Scientist: The target is the protein GrpE from Verrucomicrobiota, possibly just one domain of it.

Its sequence is: MQRDESQEAVEEPFDPAETDAAAEAAAAAQEADELDTVAALEQDILKWKDLAMRGAADLENFRKRAAREREESVRYANQSLLEELLPILDNFEMGMQAAEQEKGSMVFIGMSMVRKQLDDFLGNCGATVIEAAGKPFDPNLHDAVSQEESSEVEEGTVLRVTRRGYLLRDRLLRPASVVVAKAPESAES

The starting design is a 66-residue minibinder: SPEERRKLADILTLMKEFTKAFPALAQGDKEEAAEILEKLKEDFEKNGRDPKSIKAIEVFLEGVRS

Folding the sequences together gives this model.
């Protein structure tokens, strides 16, 4: 009778299989919680690494773009100045053409010396004259300001340049203004 | 770049003054053409400008006087 009451009380607090199973379940749950925490931290690390990699890529793309824009700015720094000077060059070229009537004159030679200084300066800036006379009309480089009948050259050939065009490296500063040949229209009269 | 700007300004000044002097010469007014170029030459010499520019003026003046 007493042993049955003591055995019931003792039996309830002492169960080695149930106690070991509970301890194992608690240890497994704590290990699972720790693994979940490590996994979450690893995901956060990967997230921040990805964000940092994206930021580094954006910075590098900005640096490449800024370097390219700076290079282009240097290459074309004189464009606005050269465009403003073109009328002065046009007036001098008219004077050169008039002075050429007396080739070998000291006046023409003096003007030619200044033209050489100009050509040297333009070359240093990367500027070149568009050569158009005698070539086929090219709408990318030429501006046809008039047409003249000609039987001596093929229709669409540039007869002469009325105003010089210029390139700054690969960029068009101003097209050459040209007179373009056309076939005679009234051959039957 | 300041040296380049001055060099360009000198070239443009030469071109402008030659463009004035040549029409005067073509009309037979040698005195006017020479006056323009002599003033230009004196200004360039006074300010120590490029000797090539001064030479170009001298060659033009020789043409005016011949």
């Amino acid at each position: 009778m007493q042993r049955d009451e003591s055995q019931e009380a003792v039996e309830e607090p002492f169960d080695p299989a149930e106690t070991d199973a509970a301890a194992e379940a608690a240890a497994a749950a704590q290990e699972a919680d720790e693994l979940d925490t490590v996994a979450a931290l690893e995901q956060d690390i990967l997230k921040w690494k990805d964000l940092a990699m994206r930021g580094a890529a954006d910075l590098e793309n900005f640096r490449k773009r800024a370097a390219r824009e700076r290079e282009e700015s240097v290459r074309y720094a004189n464009q606005s100045l050269l465009e403003e000077l073109l009328p002065i060059l046009d007036n001098f070229e008219m004077g050169m053409q008039a002075a050429e009537q007396e080739k070998g004159s000291m006046v023409f030679i003096g003007m030619s010396m200044v033209r050489k200084q100009l050509d040297d300066f333009l070359g240093n800036c990367g500027a070149t004259v568009i050569e158009a006379a005698g070539k086929p009309f090219d709408p990318n480089l030429h501006d046809a300001v008039s047409q003249e009948e000609s039987s001596e050259v093929e229709e669409g050939t540039v007869l002469r340049v009325t105003r010089r065009g210029y390139l700054l490296r690969d960029r068009l500063l101003r097209p050459a203004s040209v007179v373009v040949a056309k076939a005679p229209e009234s051959a039957e009269s | 770049s300041p040296e380049e700007r001055r060099k360009l300004a000198d070239i443009l000044t030469l071109m402008k003054e030659f463009t004035k002097a040549f029409p005067a010469l073509a009309q037979g007014d040698k005195e006017e053409a020479a006056e323009i170029l002599e003033k230009l030459k004196e200004d360039f010499e006074k300010n120590g400008r490029d000797p090539k520019s001064i030479k170009a003026i001298e060659v033009f003046l020789e043409g005016v006087r011949s």

What is the binding site like?

Colleague: It is a helical, largely hydrophobic surface, running from about Ala77 to Cys125 of GrpE, and the binder meets it with helices 1 and 3. All the structures and binding outcomes here are computed, not measured.

Scientist: Does Lys16Pro in the binder strengthen or weaken the complex with the target?

Colleague: It is predicted to weaken it greatly. Lys16, in helix 1, rests against the target's Ile88, whereas the proline design has no reliable binding pose. Proline lacks the backbone amide hydrogen that a helix needs, so it probably distorts this part of the binding face. The starting sequence remains the working design.

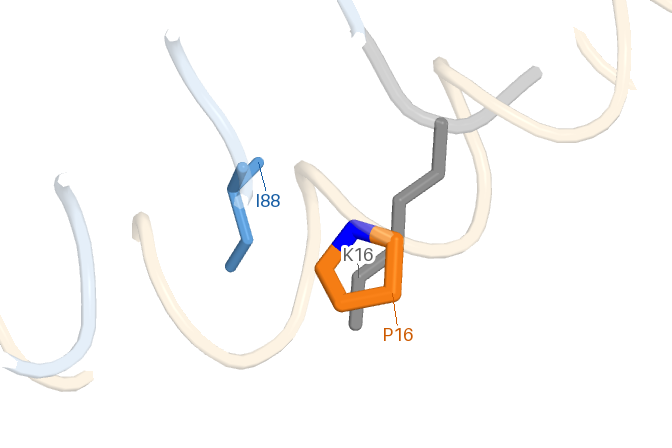
Lys16Pro near the target's Ile88, with the old side chain in gray, the new one in orange and the target residue in blue. Dashes in these pictures mark polar contacts in a single prediction; the text goes by what most predictions agree on, which may be fewer bonds.

Scientist: Does Phe60Lys do anything to binding at all?

Colleague: Yes, predicted binding is far weaker, so Phe60 stays. From helix 3, its ring lies against the target's Val107 and Met111. With lysine, the binder cannot be placed with confidence, plausibly because a charged group is costly to bury among those nonpolar side chains.

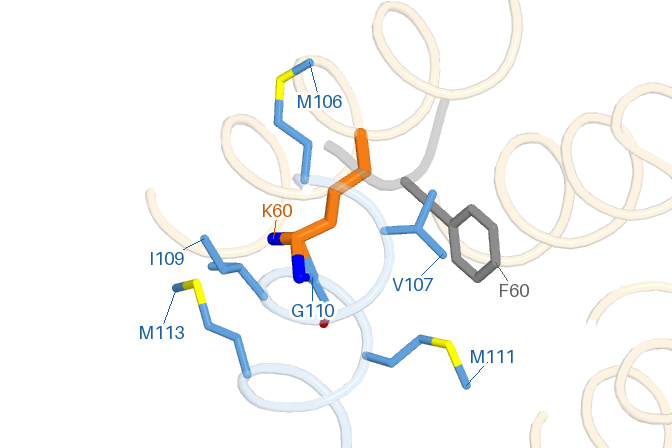
Phe60Lys with target residues including Val107, Gly110 and Met111.

Scientist: Does Glu62Ala compromise recognition of the target?

Colleague: No, predicted recognition is essentially unaffected. Glu62, in helix 3, leans on the target's Met106, which alanine only grazes. That contact seems to contribute little, and the working design stays as it is.

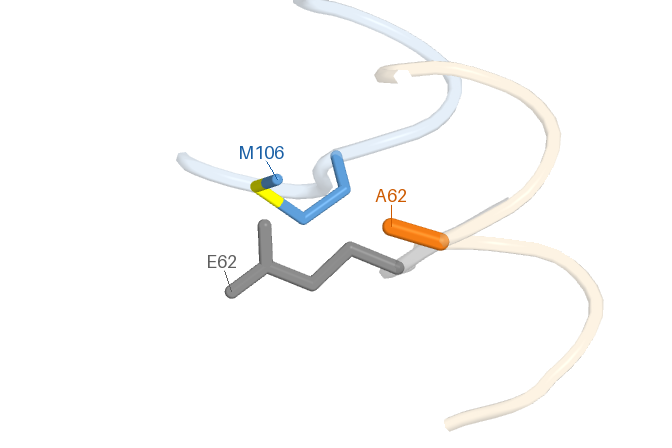
Glu62Ala beside the target's Met106.

Scientist: Does Glu4Met strengthen or weaken the complex?

Colleague: It strengthens the modelled complex. Glu4, early in helix 1, hardly reaches the target's Phe121, while methionine settles against it. The binder's Met15 also picks up the target's Ile88. A flexible, nonpolar side chain likely suits the aromatic ring better than a carboxylate does. Met4 enters the working design.

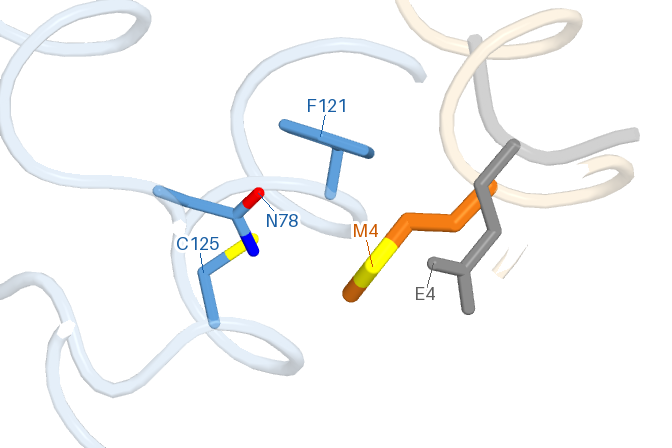
Glu4Met with the target's Asn78, Phe121 and Cys125.

Scientist: Does Lys39Arg do anything to binding?

Colleague: Not really, it's predicted to be neutral. Neither side chain makes a lasting contact with the target from this spot in helix 2, and both carry a positive charge. Lys39 is retained.

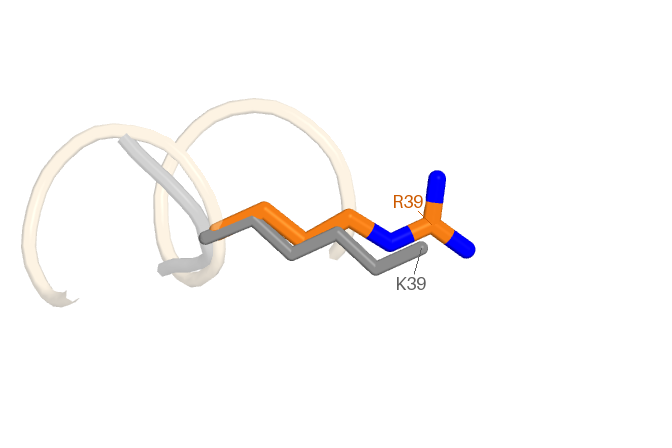
Lys39Arg, with no target residue near enough to show.

Scientist: Do Val59Phe and Glu62Gln together compromise recognition?

Colleague: No, recognition is expected to be about the same. In helix 3, Val59 touches the target's Met106, Ile109, Gly110 and Met113, and phenylalanine keeps all but Gly110. Gln62 meets Met106 as glutamate does. This patch appears to accept a larger hydrophobic group, but the pair brings no clear gain and isn't kept.

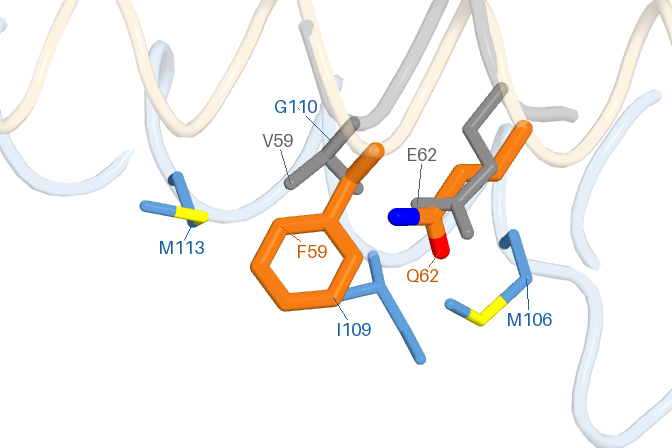
Val59Phe and Glu62Gln with the target's Met106, Ile109, Gly110 and Met113.

Scientist: Is the complex stronger or weaker with Lys52Ala?

Colleague: Neither, according to the prediction. Lysine and alanine alike only brush the target's Met113 and Gln117 from helix 3, so there is probably little to lose by shortening the side chain. The working design keeps Lys52.

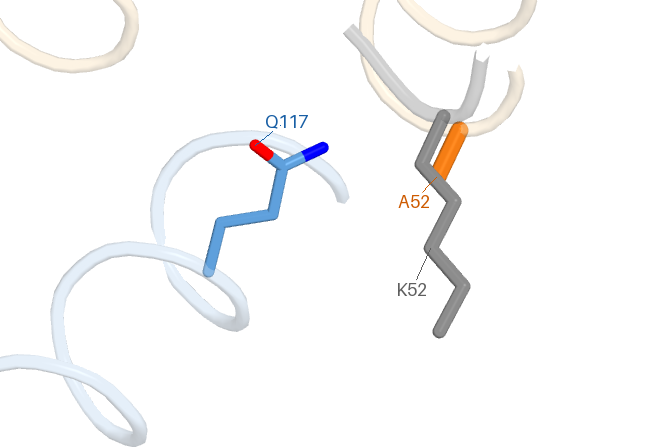
Lys52Ala near the target's Gln117.

Scientist: Now that Met4 is in place, does Glu62Ala do anything to binding?

Colleague: Not really, it is again predicted to be neutral. Alanine gives up most of the contact with the target's Met106, as before, which supports the idea that this contact is dispensable. Glu62 remains.

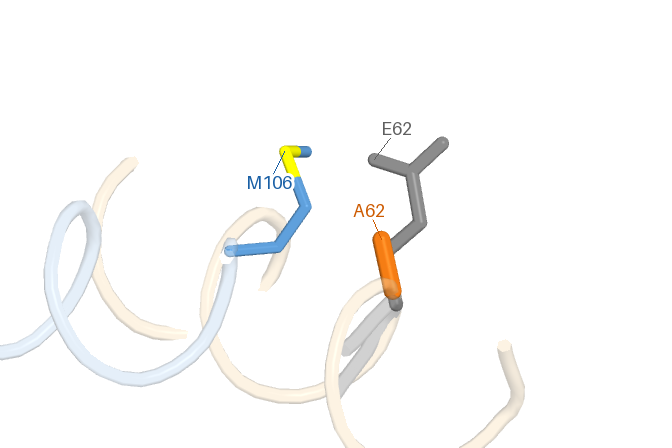
Glu62Ala and the target's Met106.

Scientist: Does combining Met15Arg with Val59Gly compromise recognition?

Colleague: Yes, predicted recognition is severely compromised, and both are dropped. Met15, in helix 1, nestles among the target's Ile88, Leu89, Phe92 and Leu118, while Val59 covers the target patch around Ile109. The new design has no dependable pose. Arginine would bring charge into a hydrophobic cluster, and glycine would remove packing and could loosen helix 3. Either or both could be responsible.

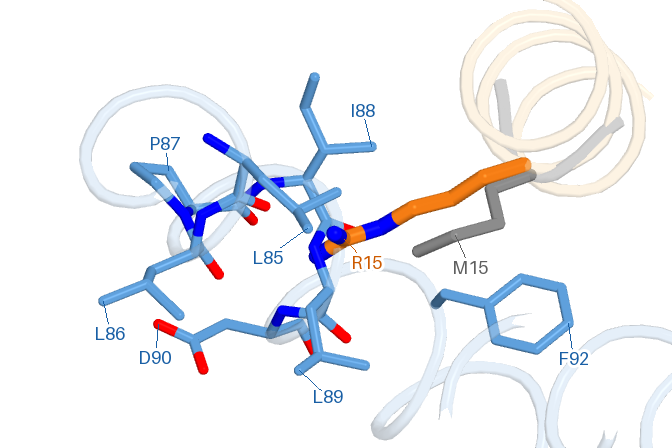
Met15Arg laid onto the earlier design's pose, with target residues including Ile88, Leu89 and Phe92.

Scientist: Does Ser53Asn strengthen or weaken the complex?

Colleague: It does neither in the prediction. Asparagine preserves the hydrogen bond that serine makes from helix 3 to the target's Gln117, which may explain the tolerance. The binder's Ile11, Leu12 and Met15 lose touch with the target's Phe121, Leu85 and Ile88, respectively, at no evident cost. Ser53 stays.

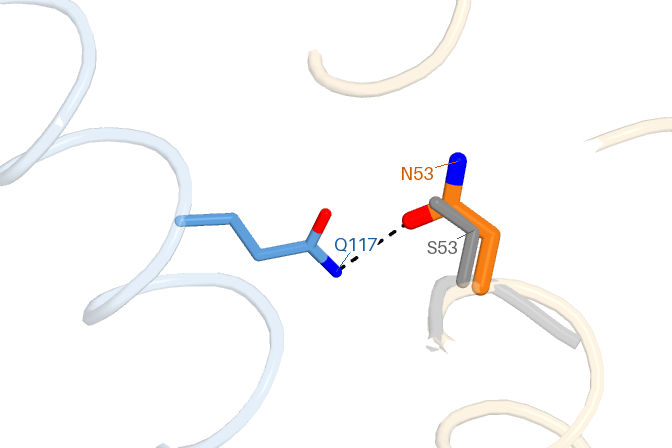
Ser53Asn beside the target's Gln117.

Scientist: Do Lys7Gln and Leu12Thr together do anything to binding?

Colleague: Yes, they strengthen predicted binding. Both are in helix 1. Lys7 has no stable partner on the target, but glutamine lies against the target's Phe121. Leu12 reaches the target's Leu85 and Ile88, and the smaller threonine holds only Leu85. The new contact with the ring may outweigh that loss, though neither substitution can be credited alone. Both join the working design.

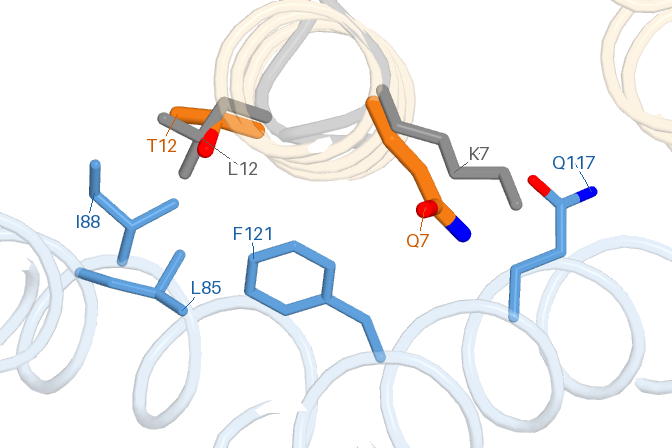
Lys7Gln and Leu12Thr with the target's Leu85, Ile88, Gln117 and Phe121.

Scientist: Do Leu8Lys and Thr19Val compromise recognition?

Colleague: Yes, computed recognition is far worse, so neither is carried forward. In helix 1, lysine still touches the target's Leu81 and Phe121, as Leu8 does, and valine keeps Thr19's contact with the target's Asn91 while adding Phe92. Elsewhere, the binder's Phe22 gains Phe92, its Lys52 meets the target's Gln117, and its Ser53 forms a backbone hydrogen bond to that glutamine, while its Met15 loses the target's Leu85. These contacts don't explain so large a drop. Burying lysine's charge is a plausible cause, but its effect can't be separated from valine's.

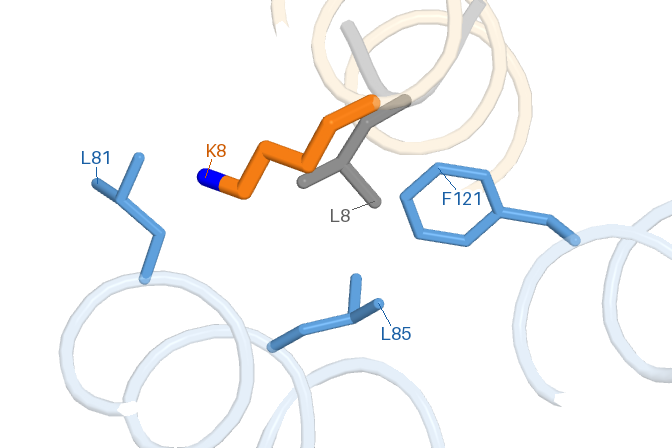
Leu8Lys with the target's Leu81, Leu85 and Phe121.

Scientist: Does Ile11Leu make the complex stronger or weaker?

Colleague: Neither, as modelled. Both isomers reach from helix 1 to the target's Gln117, Leu118 and Phe121, and contact with the target's Leu85 passes from the binder's Thr12 to its Leu8. Similar hydrophobic bulk seems to serve equally well. The working design keeps Ile11.

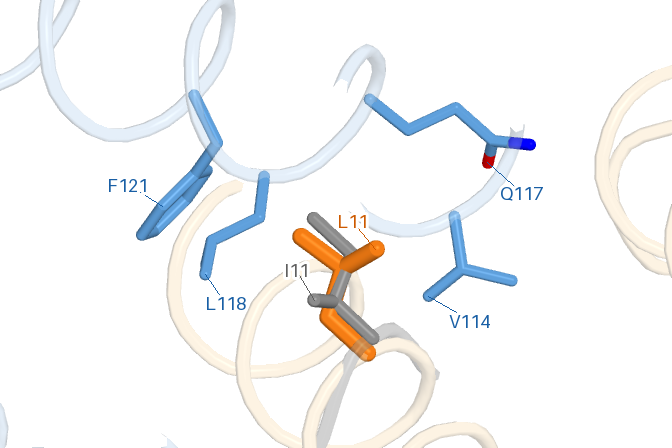
Ile11Leu with the target's Val114, Gln117, Leu118 and Phe121.

Scientist: Does Pro2Ala do anything to binding at all?

Colleague: Yes, it is predicted to strengthen it, and Ala2 goes into the working design. Neither residue has a persistent target contact. Further along, the binder's Met15 gains the target's Val114 and loses Leu85 and Ile88, and the binder's Ile11 loses the target's Phe121. Alanine at the start of helix 1 might change how the helix settles, but the contacts offer no clear explanation.

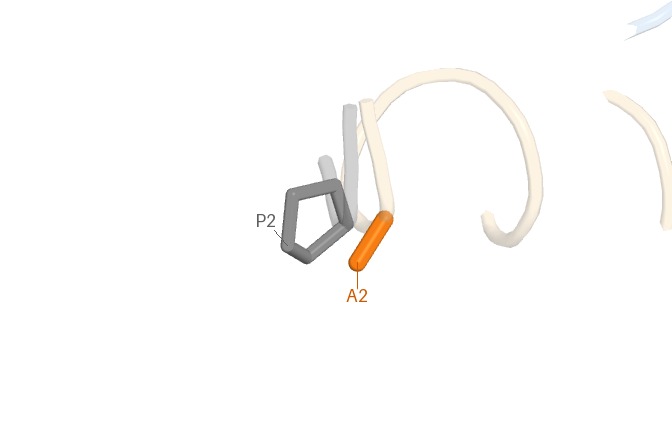
Pro2Ala, with no target residue close enough to draw.

Scientist: Does Lys46Ala compromise recognition?

Colleague: No, modelled recognition is much the same. This helix 2 position doesn't steadily engage the target with either residue, so its charge probably matters little to the interface. Lys46 is kept.

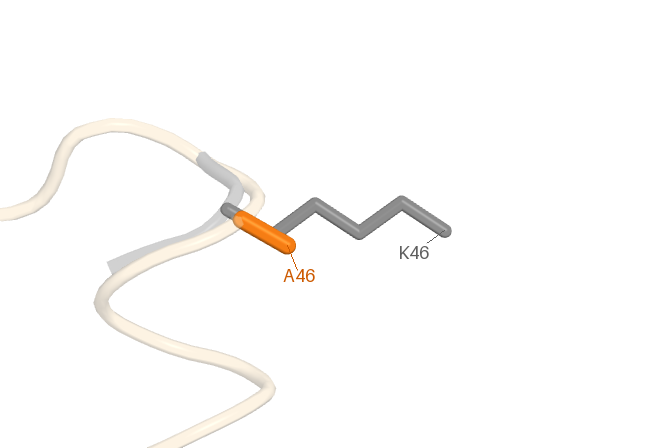
Lys46Ala, with no target residue in range to show.

Scientist: Do Arg5Phe and Ile11Val strengthen or weaken the complex?

Colleague: They weaken the predicted complex greatly, and neither is adopted. In helix 1, Arg5 rests on the target's Leu81, and phenylalanine keeps that contact and adds Ala77. Valine, like Ile11, touches the target's Gln117 and Leu118, though the binder's Met15 loses the target's Val114. Such modest shifts hardly account for the result. The shorter valine may fill its space poorly, or the rigid ring may shift the helix, but neither substitution appears on its own.

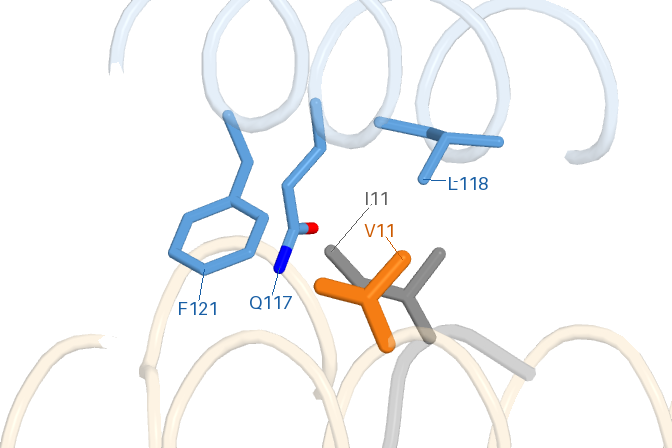
Ile11Val with the target's Gln117, Leu118 and Phe121.

Scientist: Which design is best overall?

Colleague: The one carrying Pro2Ala, Glu4Met, Lys7Gln and Leu12Thr. It is predicted to bind far better than the start, with a confidently modelled interface.

Its sequence is: SAEMRRQLADITTLMKEFTKAFPALAQGDKEEAAEILEKLKEDFEKNGRDPKSIKAIEVFLEGVRS

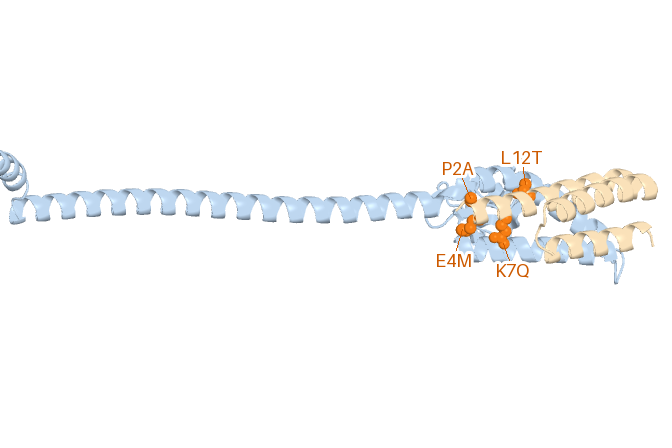
The whole final complex, with the target in pale blue, the binder in pale orange and the side chains that differ from the start as orange spheres.

Scientist: So what does this target want from a binder?

Colleague: The predictions favor a hydrophobic face on intact helices. On binder helix 1, Leu8, Ile11, Leu14, Met15, Phe18 and Phe22 cover the target surface that includes Leu81, Phe92, Met111, Val114 and Leu118, with leucine also acceptable at position 11. On helix 3, Val59 and Phe60 supply nonpolar bulk against the target's Met106 to Met113 stretch, and serine or asparagine at position 53 hydrogen bonds to the target's Gln117.

They also favor uncharged side chains that reach the target's Phe121, as with Met4 and with Gln7 alongside Thr12, and alanine over proline at position 2. The substitutions at binder positions 39, 46, 52 and 62 make little difference. Avoid proline at 16 and lysine at 60. With less certainty, since they occur only in pairs, the predictions also argue against positive charge at 8 or 15, glycine at 59, valine at 19, and Phe5 combined with Val11.